# Side-chain replacements in an antibody Fv against ribosomal protein eL30

An arginine projecting from a helix, met in the starting model by all three VH binding loops, was the most distinctive residue of this site on large ribosomal subunit protein eL30 from Thermococcus celer.

Target sequence: MVDFAFELRKAQDTGKIVMGARKSIQYAKMGGAKLIIVARNARPDIKEDIEYYARLSGIPVYEFEGTSVELGTLLGRPHTVSALAVVDPGESRILALGGKE

Starting Fv: VH: QVQLQQSGPRLVRPSQTLSLTCAISGDSVSNTDAEWSWIRQSPSRGLEWLGRTSYFGRWRNDYAVSVKSRITVNPDTSRNQFTLQLNSVTPEDTALYYCARIFFDDRTDVWTGFDYWGQGTLVTVSS VL: QSALTQPASVSGSPGQSITISCTGTSSNIGDGYGVNWYQQHPDKAPKVLLYEDNRRPSGVSSRFSGSKSGNTASLTISGLQAEDQADYHCSSYTNSKAVVFGGGTKLTVL

Backbone model:
């Protein structure tokens, strides 16, 4: 079983994560991410754009069950994070979340 | 400094179309970090969001369910403004109308509240 | 009928703290969307006071603070001053891409 918080922190520490809704949409459009993670309460239009472009680019999308505040907290940020792109999972197993939805 | 300047008629007859304009200075209506809304206020209903226009890769419009069948919000990039068109008005549409901006704050990766407002236009719908 | 519920009025004396509540549903505040607060003096447009539950724009006093739990957000004003007498509105984004407001709260400073 994948521990989301643990694997996300490991990806952050040993790999490369790009945070933010706008950057995540850019990575969904262009390719270059291996996984996009979206908070449950990300605005519907942001979710729609990410789902649309990630599908076109063949990038899996995982919806984190928590809020953008919780996601920011897990990443050690003093602000919300509504979406992020995993560019390099590093030593984490975070990409296991990228199954079909 | 962002400023929103409203214009349009203050008296509209029932069944006609209410049209208002919001001119923008200090920002662009096509700013991808901004969303441009119309909001009205009346004693009986308080503040009521009506709809917005925004640009991110393409133009988008979203409207409140209560007015969705009657409302259009249009950007005009050449004049750097956006408009409200509300069809088939009734006296219940009498209100103080505002245009306003919501902005994406890159520093905190969140959307702000409505940080700039027009001066307000009191529109009366009456015979 | 406002989508978010606020008390119609609250009052306090100078120097006291007061709290204004804003209660929504699972389709707005309860779905985790940020709550914004606005101060409105008579004959003026609203002014954003807090956004995303508890963030203060530049120039807003630290006497204003916010919190949120479940379906309810709260605005706390500490050290009440005469100029705090105004109407206060909350708003939230919804899961249908709309913005909804509370009915407003009139604050009287005694």

All structures and outcomes were computed, with each mutant judged by a score for its predicted interface and none by experiment. Binder residues are marked VH or VL and numbered sequentially along each chain.

That arginine, target R22, initially contacted VH T32, D33, F56 and F104. Target R43, in a loop, paired with VH E35 and lay against VH W111 and VL Y93. Each mutant was built on and compared with the current lead, initially the starting Fv.

## 1. VH D109L and VL R55Q

Together, VH D109L and VL R55Q were predicted to diminish binding. In CDR-H3, leucine kept the contact with target G20 and added M19 and H79, but the CDR-L2 glutamine lost the arginine's hold on target P78 and H79. The salt bridge from VH D33 to target R22 also disappeared, so lost polar contacts may have outweighed the extra packing.

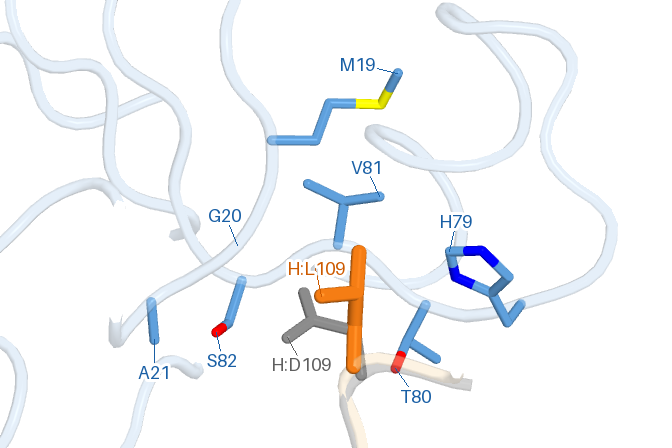
VH D109L is shown near target M19, G20 and H79, with the old side chain gray, the new one orange and target residues blue. The close-ups each come from a single predicted structure, whose polar contacts are dashed; the text counts only contacts that most of the models share.

## 2. VH F56L and VL Y93D

Predicted binding was far weaker with VH F56L and VL Y93D. The CDR-H2 phenylalanine had rested on target R22 and I25, and the CDR-L3 tyrosine on target R43 and P44. With both rings gone, the Fv could not be placed reliably.

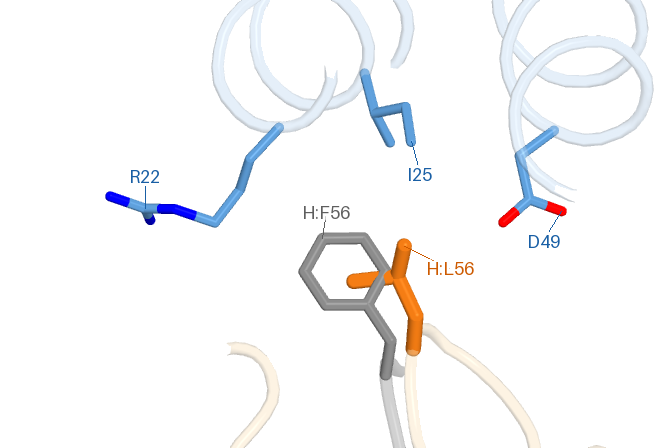
VH F56L is shown with target R22, I25 and D49.

## 3. VH W111R and VL N95R

The pair VH W111R and VL N95R was expected to hurt greatly. The CDR-H3 tryptophan had covered target R43, while the CDR-L3 asparagine only grazed target P44. New positive charges near R43 might be repelled, although the pose was too uncertain to tell.

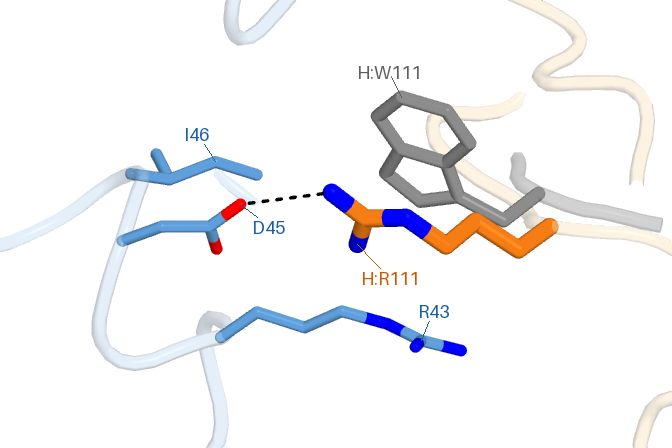
VH W111R appears beside target R43, D45 and I46.

## 4. VH T32Q and VH F56A

The mutant carrying VH T32Q and F56A was far inferior by the score. Both original residues had held target R22, the CDR-H1 threonine through hydrogen bonds and the phenylalanine through packing. No dependable pose emerged, and their effects could not be separated.

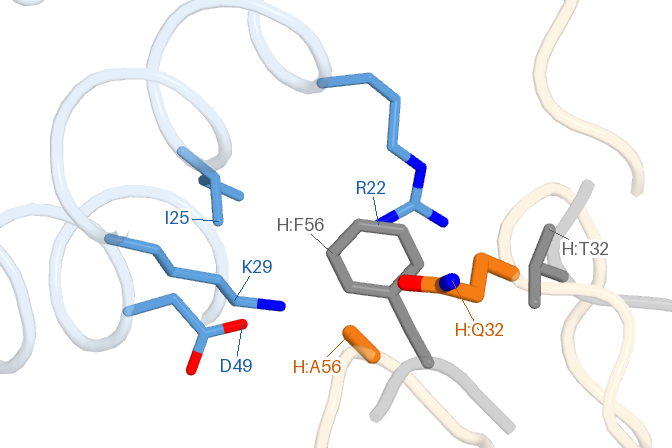
VH T32Q and F56A are shown with target R22, I25, K29 and D49.

## 5. VL Y33N

VL Y33N was predicted to diminish binding sharply. This CDR-L1 tyrosine had only brushed target N41 through P44, yet its replacement left the pose uncertain. Such light contacts did not explain so large a loss.

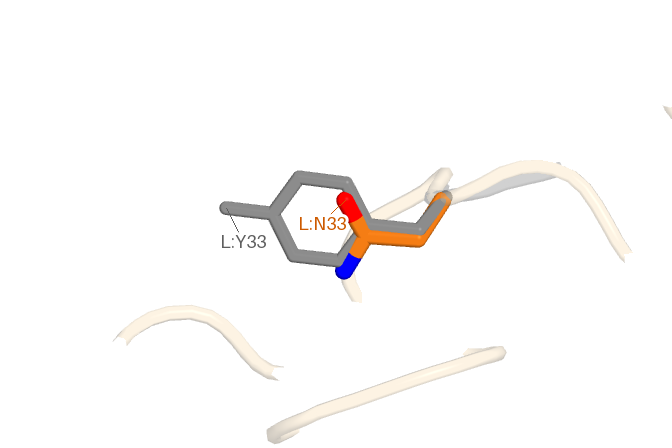
VL Y33N is shown with the old binder overlaid on the new pose and no target residue near enough to draw.

## 6. VL R55F and VL Y93K

Combining VL R55F with Y93K was expected to hurt severely. Phenylalanine cannot supply the arginine's hydrogen bond to the backbone of target P78, and lysine put a positive charge where a ring had lain against target R43. Either could have mattered, but the modelled complex was too doubtful to show new contacts.

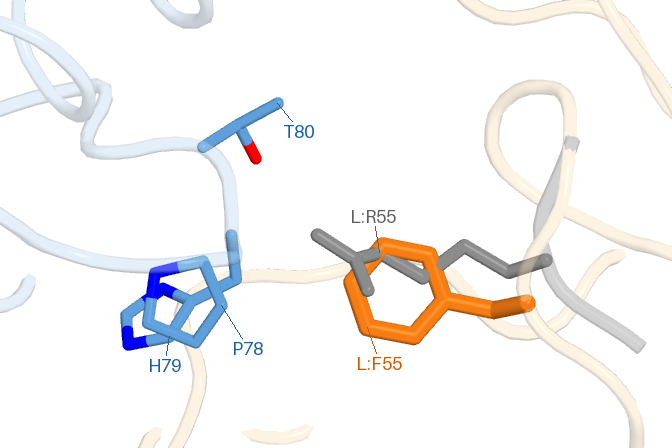
VL R55F is shown near target P78, H79 and T80.

## 7. VH R60N

With VH R60N, predicted binding was much weaker. The CDR-H2 arginine had formed a salt bridge with target D49, which a short, neutral asparagine cannot reproduce. The mutant lacked a reliable pose, suggesting that this charge pair helped anchor the Fv.

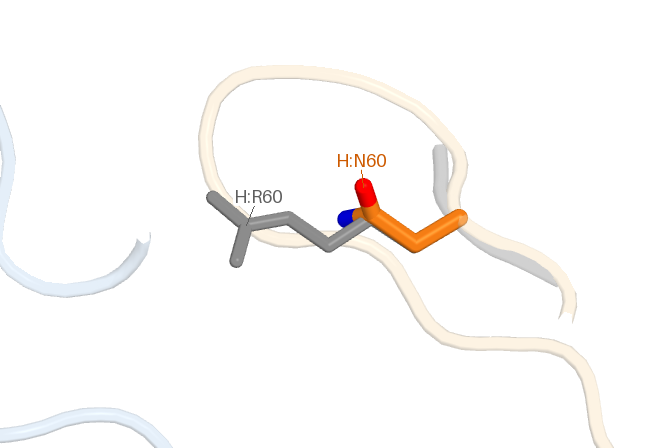
VH R60N appears with the old binder laid onto the new pose and no target residue within drawing range.

## 8. VL Y93D

On its own, VL Y93D was inferior by the score. Aspartate might in principle pair with target R43, but it removed the broad surface that had covered R43 and P44, and no trustworthy pose resulted. Packing appeared to matter more here than an opposite charge.

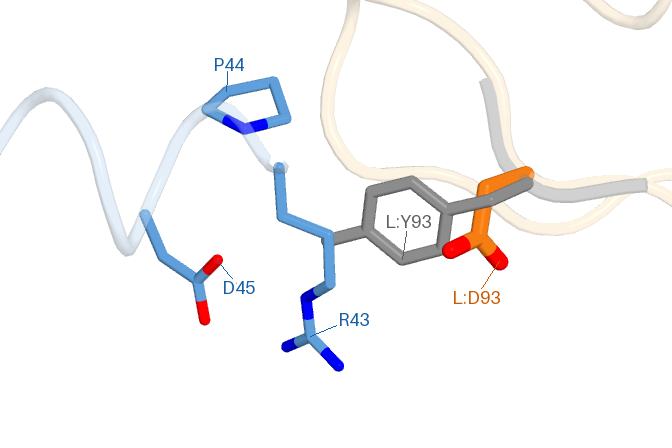
VL Y93D is shown with target R43, P44 and D45.

## 9. VH F56H and VH G57L

The adjacent replacements VH F56H and G57L were predicted to boost binding greatly. Histidine kept a ring against target R22 and I25, while leucine reached target Y53 from a position that had made no lasting contact. VH R58 gained a salt bridge to target D49 and VH D109 met target S82, although VL R55 no longer rested on target H79. A broader CDR-H2 contact surface may explain the gain, but neither replacement was tested alone. This mutant became the current lead.

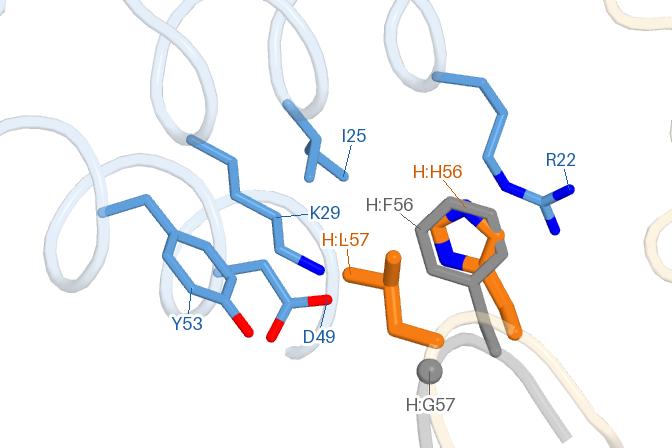
VH F56H and G57L appear with target R22, I25, D49 and Y53.

## 10. VH W111Y

VH W111Y left predicted binding essentially unchanged. Tyrosine still covered target R43 and added a hydrogen bond to R22, and VH H56 gained one to target D49. Meanwhile, VH T108 and D109 lost contacts with target H79, T80 and S82. Gains and losses seemed to cancel, and the current lead kept its tryptophan.

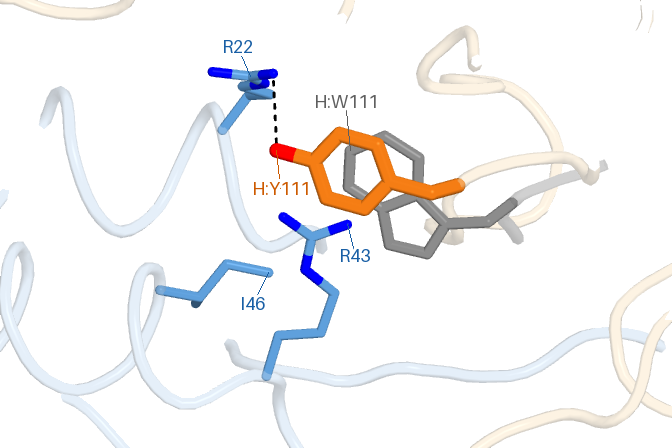
VH W111Y is shown beside target R22, R43 and I46.

## 11. VH F104Y and VH T108S

Predicted binding was stronger with VH F104Y and T108S, both in CDR-H3. Tyrosine preserved the packing against target R22 and added a hydrogen bond to the backbone of A21. Serine kept threonine's contacts with target H79 and T80, and VH W111 now also reached target I46. The added hydroxyl was a plausible contributor, though its effect was not isolated. Both replacements were carried forward.

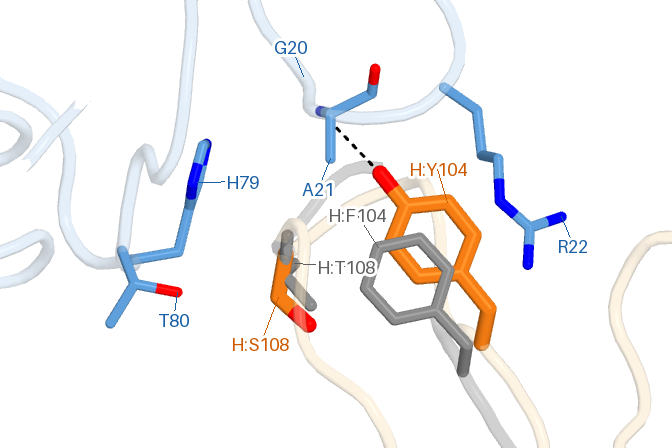
VH F104Y and T108S are shown with target A21, R22, H79 and T80.

## 12. VL D31G

VL D31G was expected to help slightly. The CDR-L1 aspartate had formed a salt bridge with target R40, whereas glycine merely skimmed target N41. These contacts did not account for the gain, though glycine may have let the loop settle more easily. The replacement joined the current lead.

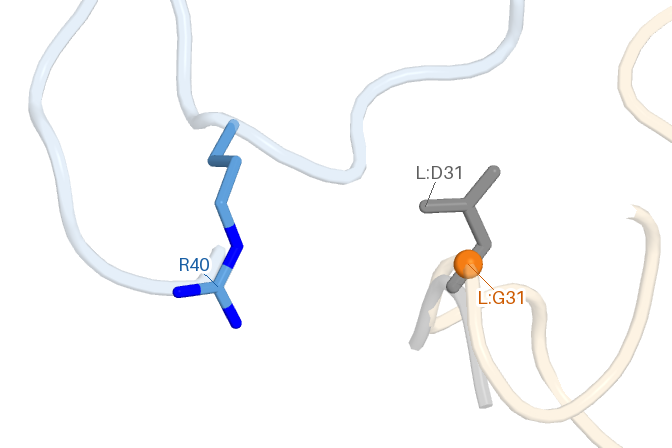
VL D31G appears near target R40.

## 13. VH D106E and VL K97A

VH D106E with VL K97A was predicted to diminish binding. The longer acid in CDR-H3 retained the salt bridge to target K23. In CDR-L3, alanine lay against target P44 and D45 but gave up lysine's salt bridge to E48, and VH L57 shifted from target Y53 to I25. The missing charge pair was a possible cause.

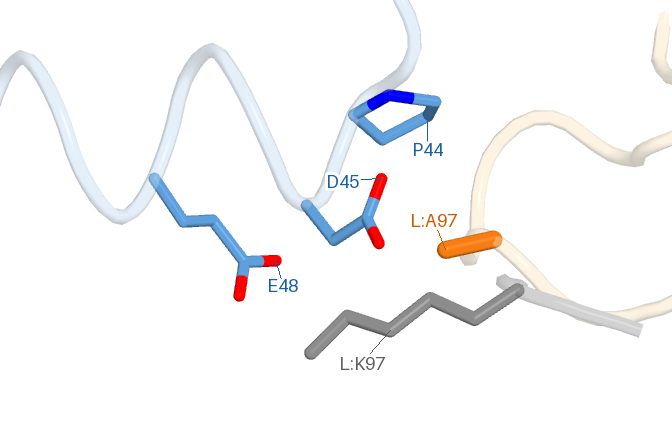
VL K97A is shown with target P44, D45 and E48.

## 14. VH H56Q and VH W111D

The VH H56Q and W111D mutant was far inferior by the score. Glutamine stayed against target R22 and I25 and hydrogen-bonded to R22. Aspartate exchanged tryptophan's packing on target R43 and I46 for a salt bridge to R43, while VH T32 and D33 lost bonds to target R22. The new polar contacts apparently could not make up for these losses.

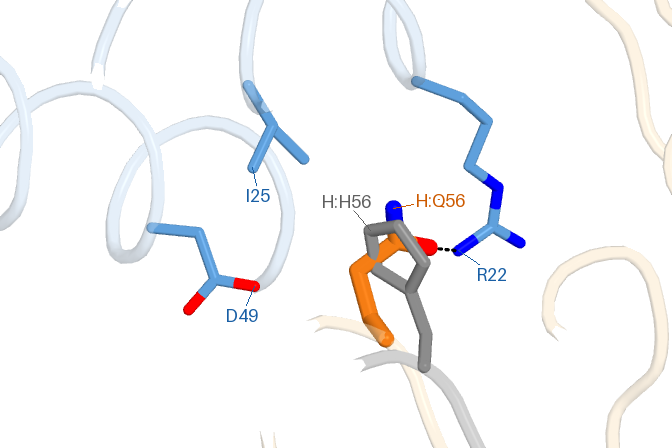
VH H56Q appears beside target R22, I25 and D49.

## 15. VH W111Y and VL K97A

Pairing VH W111Y with VL K97A gave weaker predicted binding. Tyrosine covered target R43 but not I46, and alanine again forfeited the salt bridge to target E48. Since VH W111Y had been neutral in an earlier lead, loss of the lysine was the likelier cause.

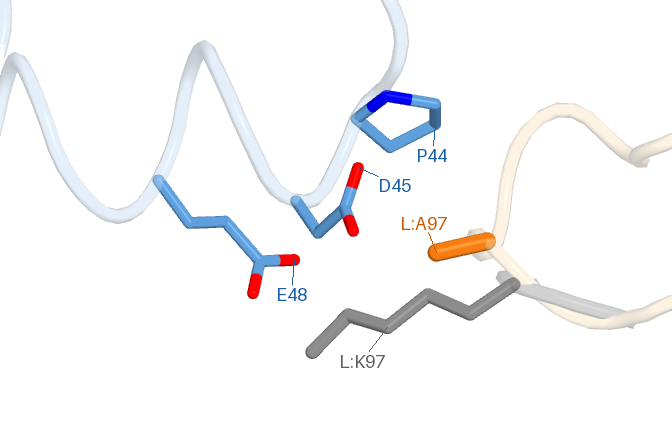
VL K97A is drawn near target P44, D45 and E48.

## 16. VL K97G

The single replacement VL K97G was expected to hurt greatly. Glycine lost both the salt bridge to target E48 and the packing against D45, leaving only a glancing contact with P44. Farther away, VH D33, L57 and S108 also lost contacts. The drop exceeded those of the alanine-containing mutants, perhaps because alanine preserved some packing and loop rigidity.

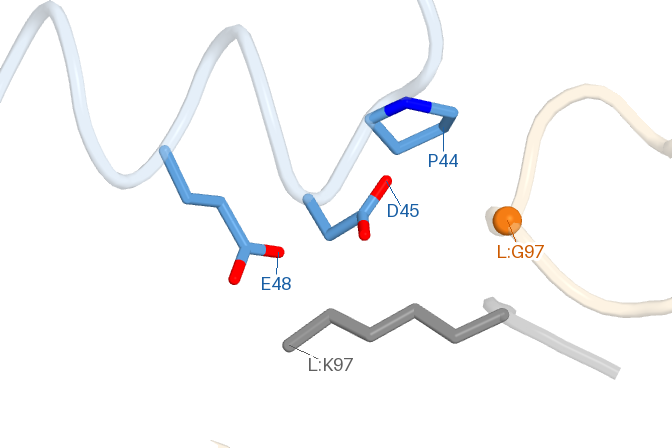
VL K97G is shown with target P44, D45 and E48.

## 17. VH W111Y and VL Y33V

With VH W111Y and VL Y33V, the Fv was inferior by the score. The VH tyrosine again reached target R43 but not I46, while valine made no persistent contact where VL Y33 had rested on target P44. VH S108 and D109 also lost hydrogen bonds. Together with VL Y33N, this suggested a preference for a large ring at that CDR-L1 position.

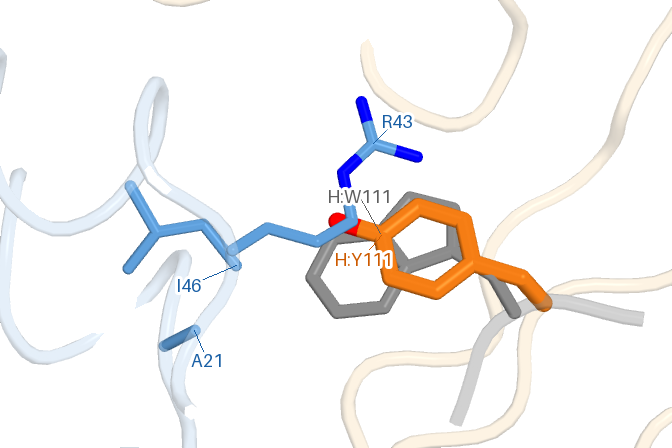
VH W111Y appears with target A21, R43 and I46.

## 18. VL Y93N and VL N95I

VL Y93N and N95I were predicted to diminish binding steeply. Asparagine scarcely reached target R43, where tyrosine had covered both R43 and P44, and isoleucine remained at the fringe of P44. The salt bridge from VH R58 to target D49 was also lost. The outcome agreed with every other mutant lacking VL Y93, although VL N95I may have contributed.

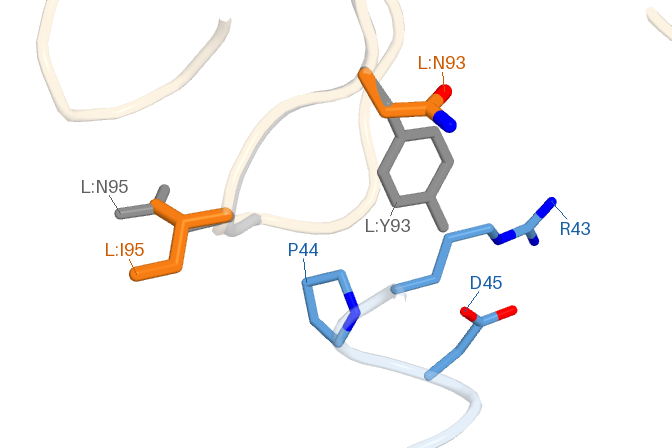
VL Y93N and N95I are shown with target R43, P44 and D45.

## The final lead and what the predictions favored

Mutant 12 was the best overall, carrying VH F56H, G57L, F104Y and T108S with VL D31G. Its interface was modelled with confidence, and its predicted binding was far stronger than that of the starting Fv.

Final Fv: VH: QVQLQQSGPRLVRPSQTLSLTCAISGDSVSNTDAEWSWIRQSPSRGLEWLGRTSYHLRWRNDYAVSVKSRITVNPDTSRNQFTLQLNSVTPEDTALYYCARIFYDDRSDVWTGFDYWGQGTLVTVSS VL: QSALTQPASVSGSPGQSITISCTGTSSNIGGGYGVNWYQQHPDKAPKVLLYEDNRRPSGVSSRFSGSKSGNTASLTISGLQAEDQADYHCSSYTNSKAVVFGGGTKLTVL

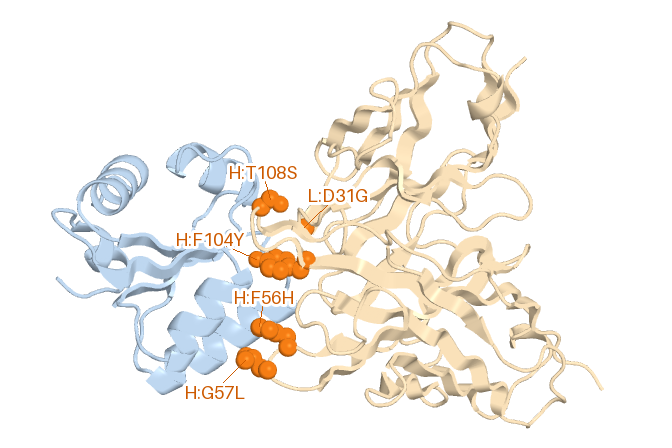
The whole final complex is shown with the target pale blue, the binder pale orange and side chains that differ from the start as orange spheres.

The predictions favored rings against the target's two central arginines, with acids alongside. Target R22 was met by VH H56 and Y104 and paired with VH D33. Target R43 and P44 were covered by VH W111, VL Y93 and VL Y33, with VH E35 supplying the countercharge; tyrosine was tolerated at VH 111 when introduced alone.

The target's acidic helix favored long, positive side chains, with VH R58 and R60 facing D49 and VL K97 facing E48. The highest-ranked designs also placed a leucine at VH 57 against target Y53, and used polar CDR-H3 residues, including VH D109, to hydrogen-bond with target A21 and the H79 to S82 loop. The predictions argued against exchanging the interface rings for small or charged side chains, even acids facing an arginine, and against removing the positive charge at VH 60 or VL 97.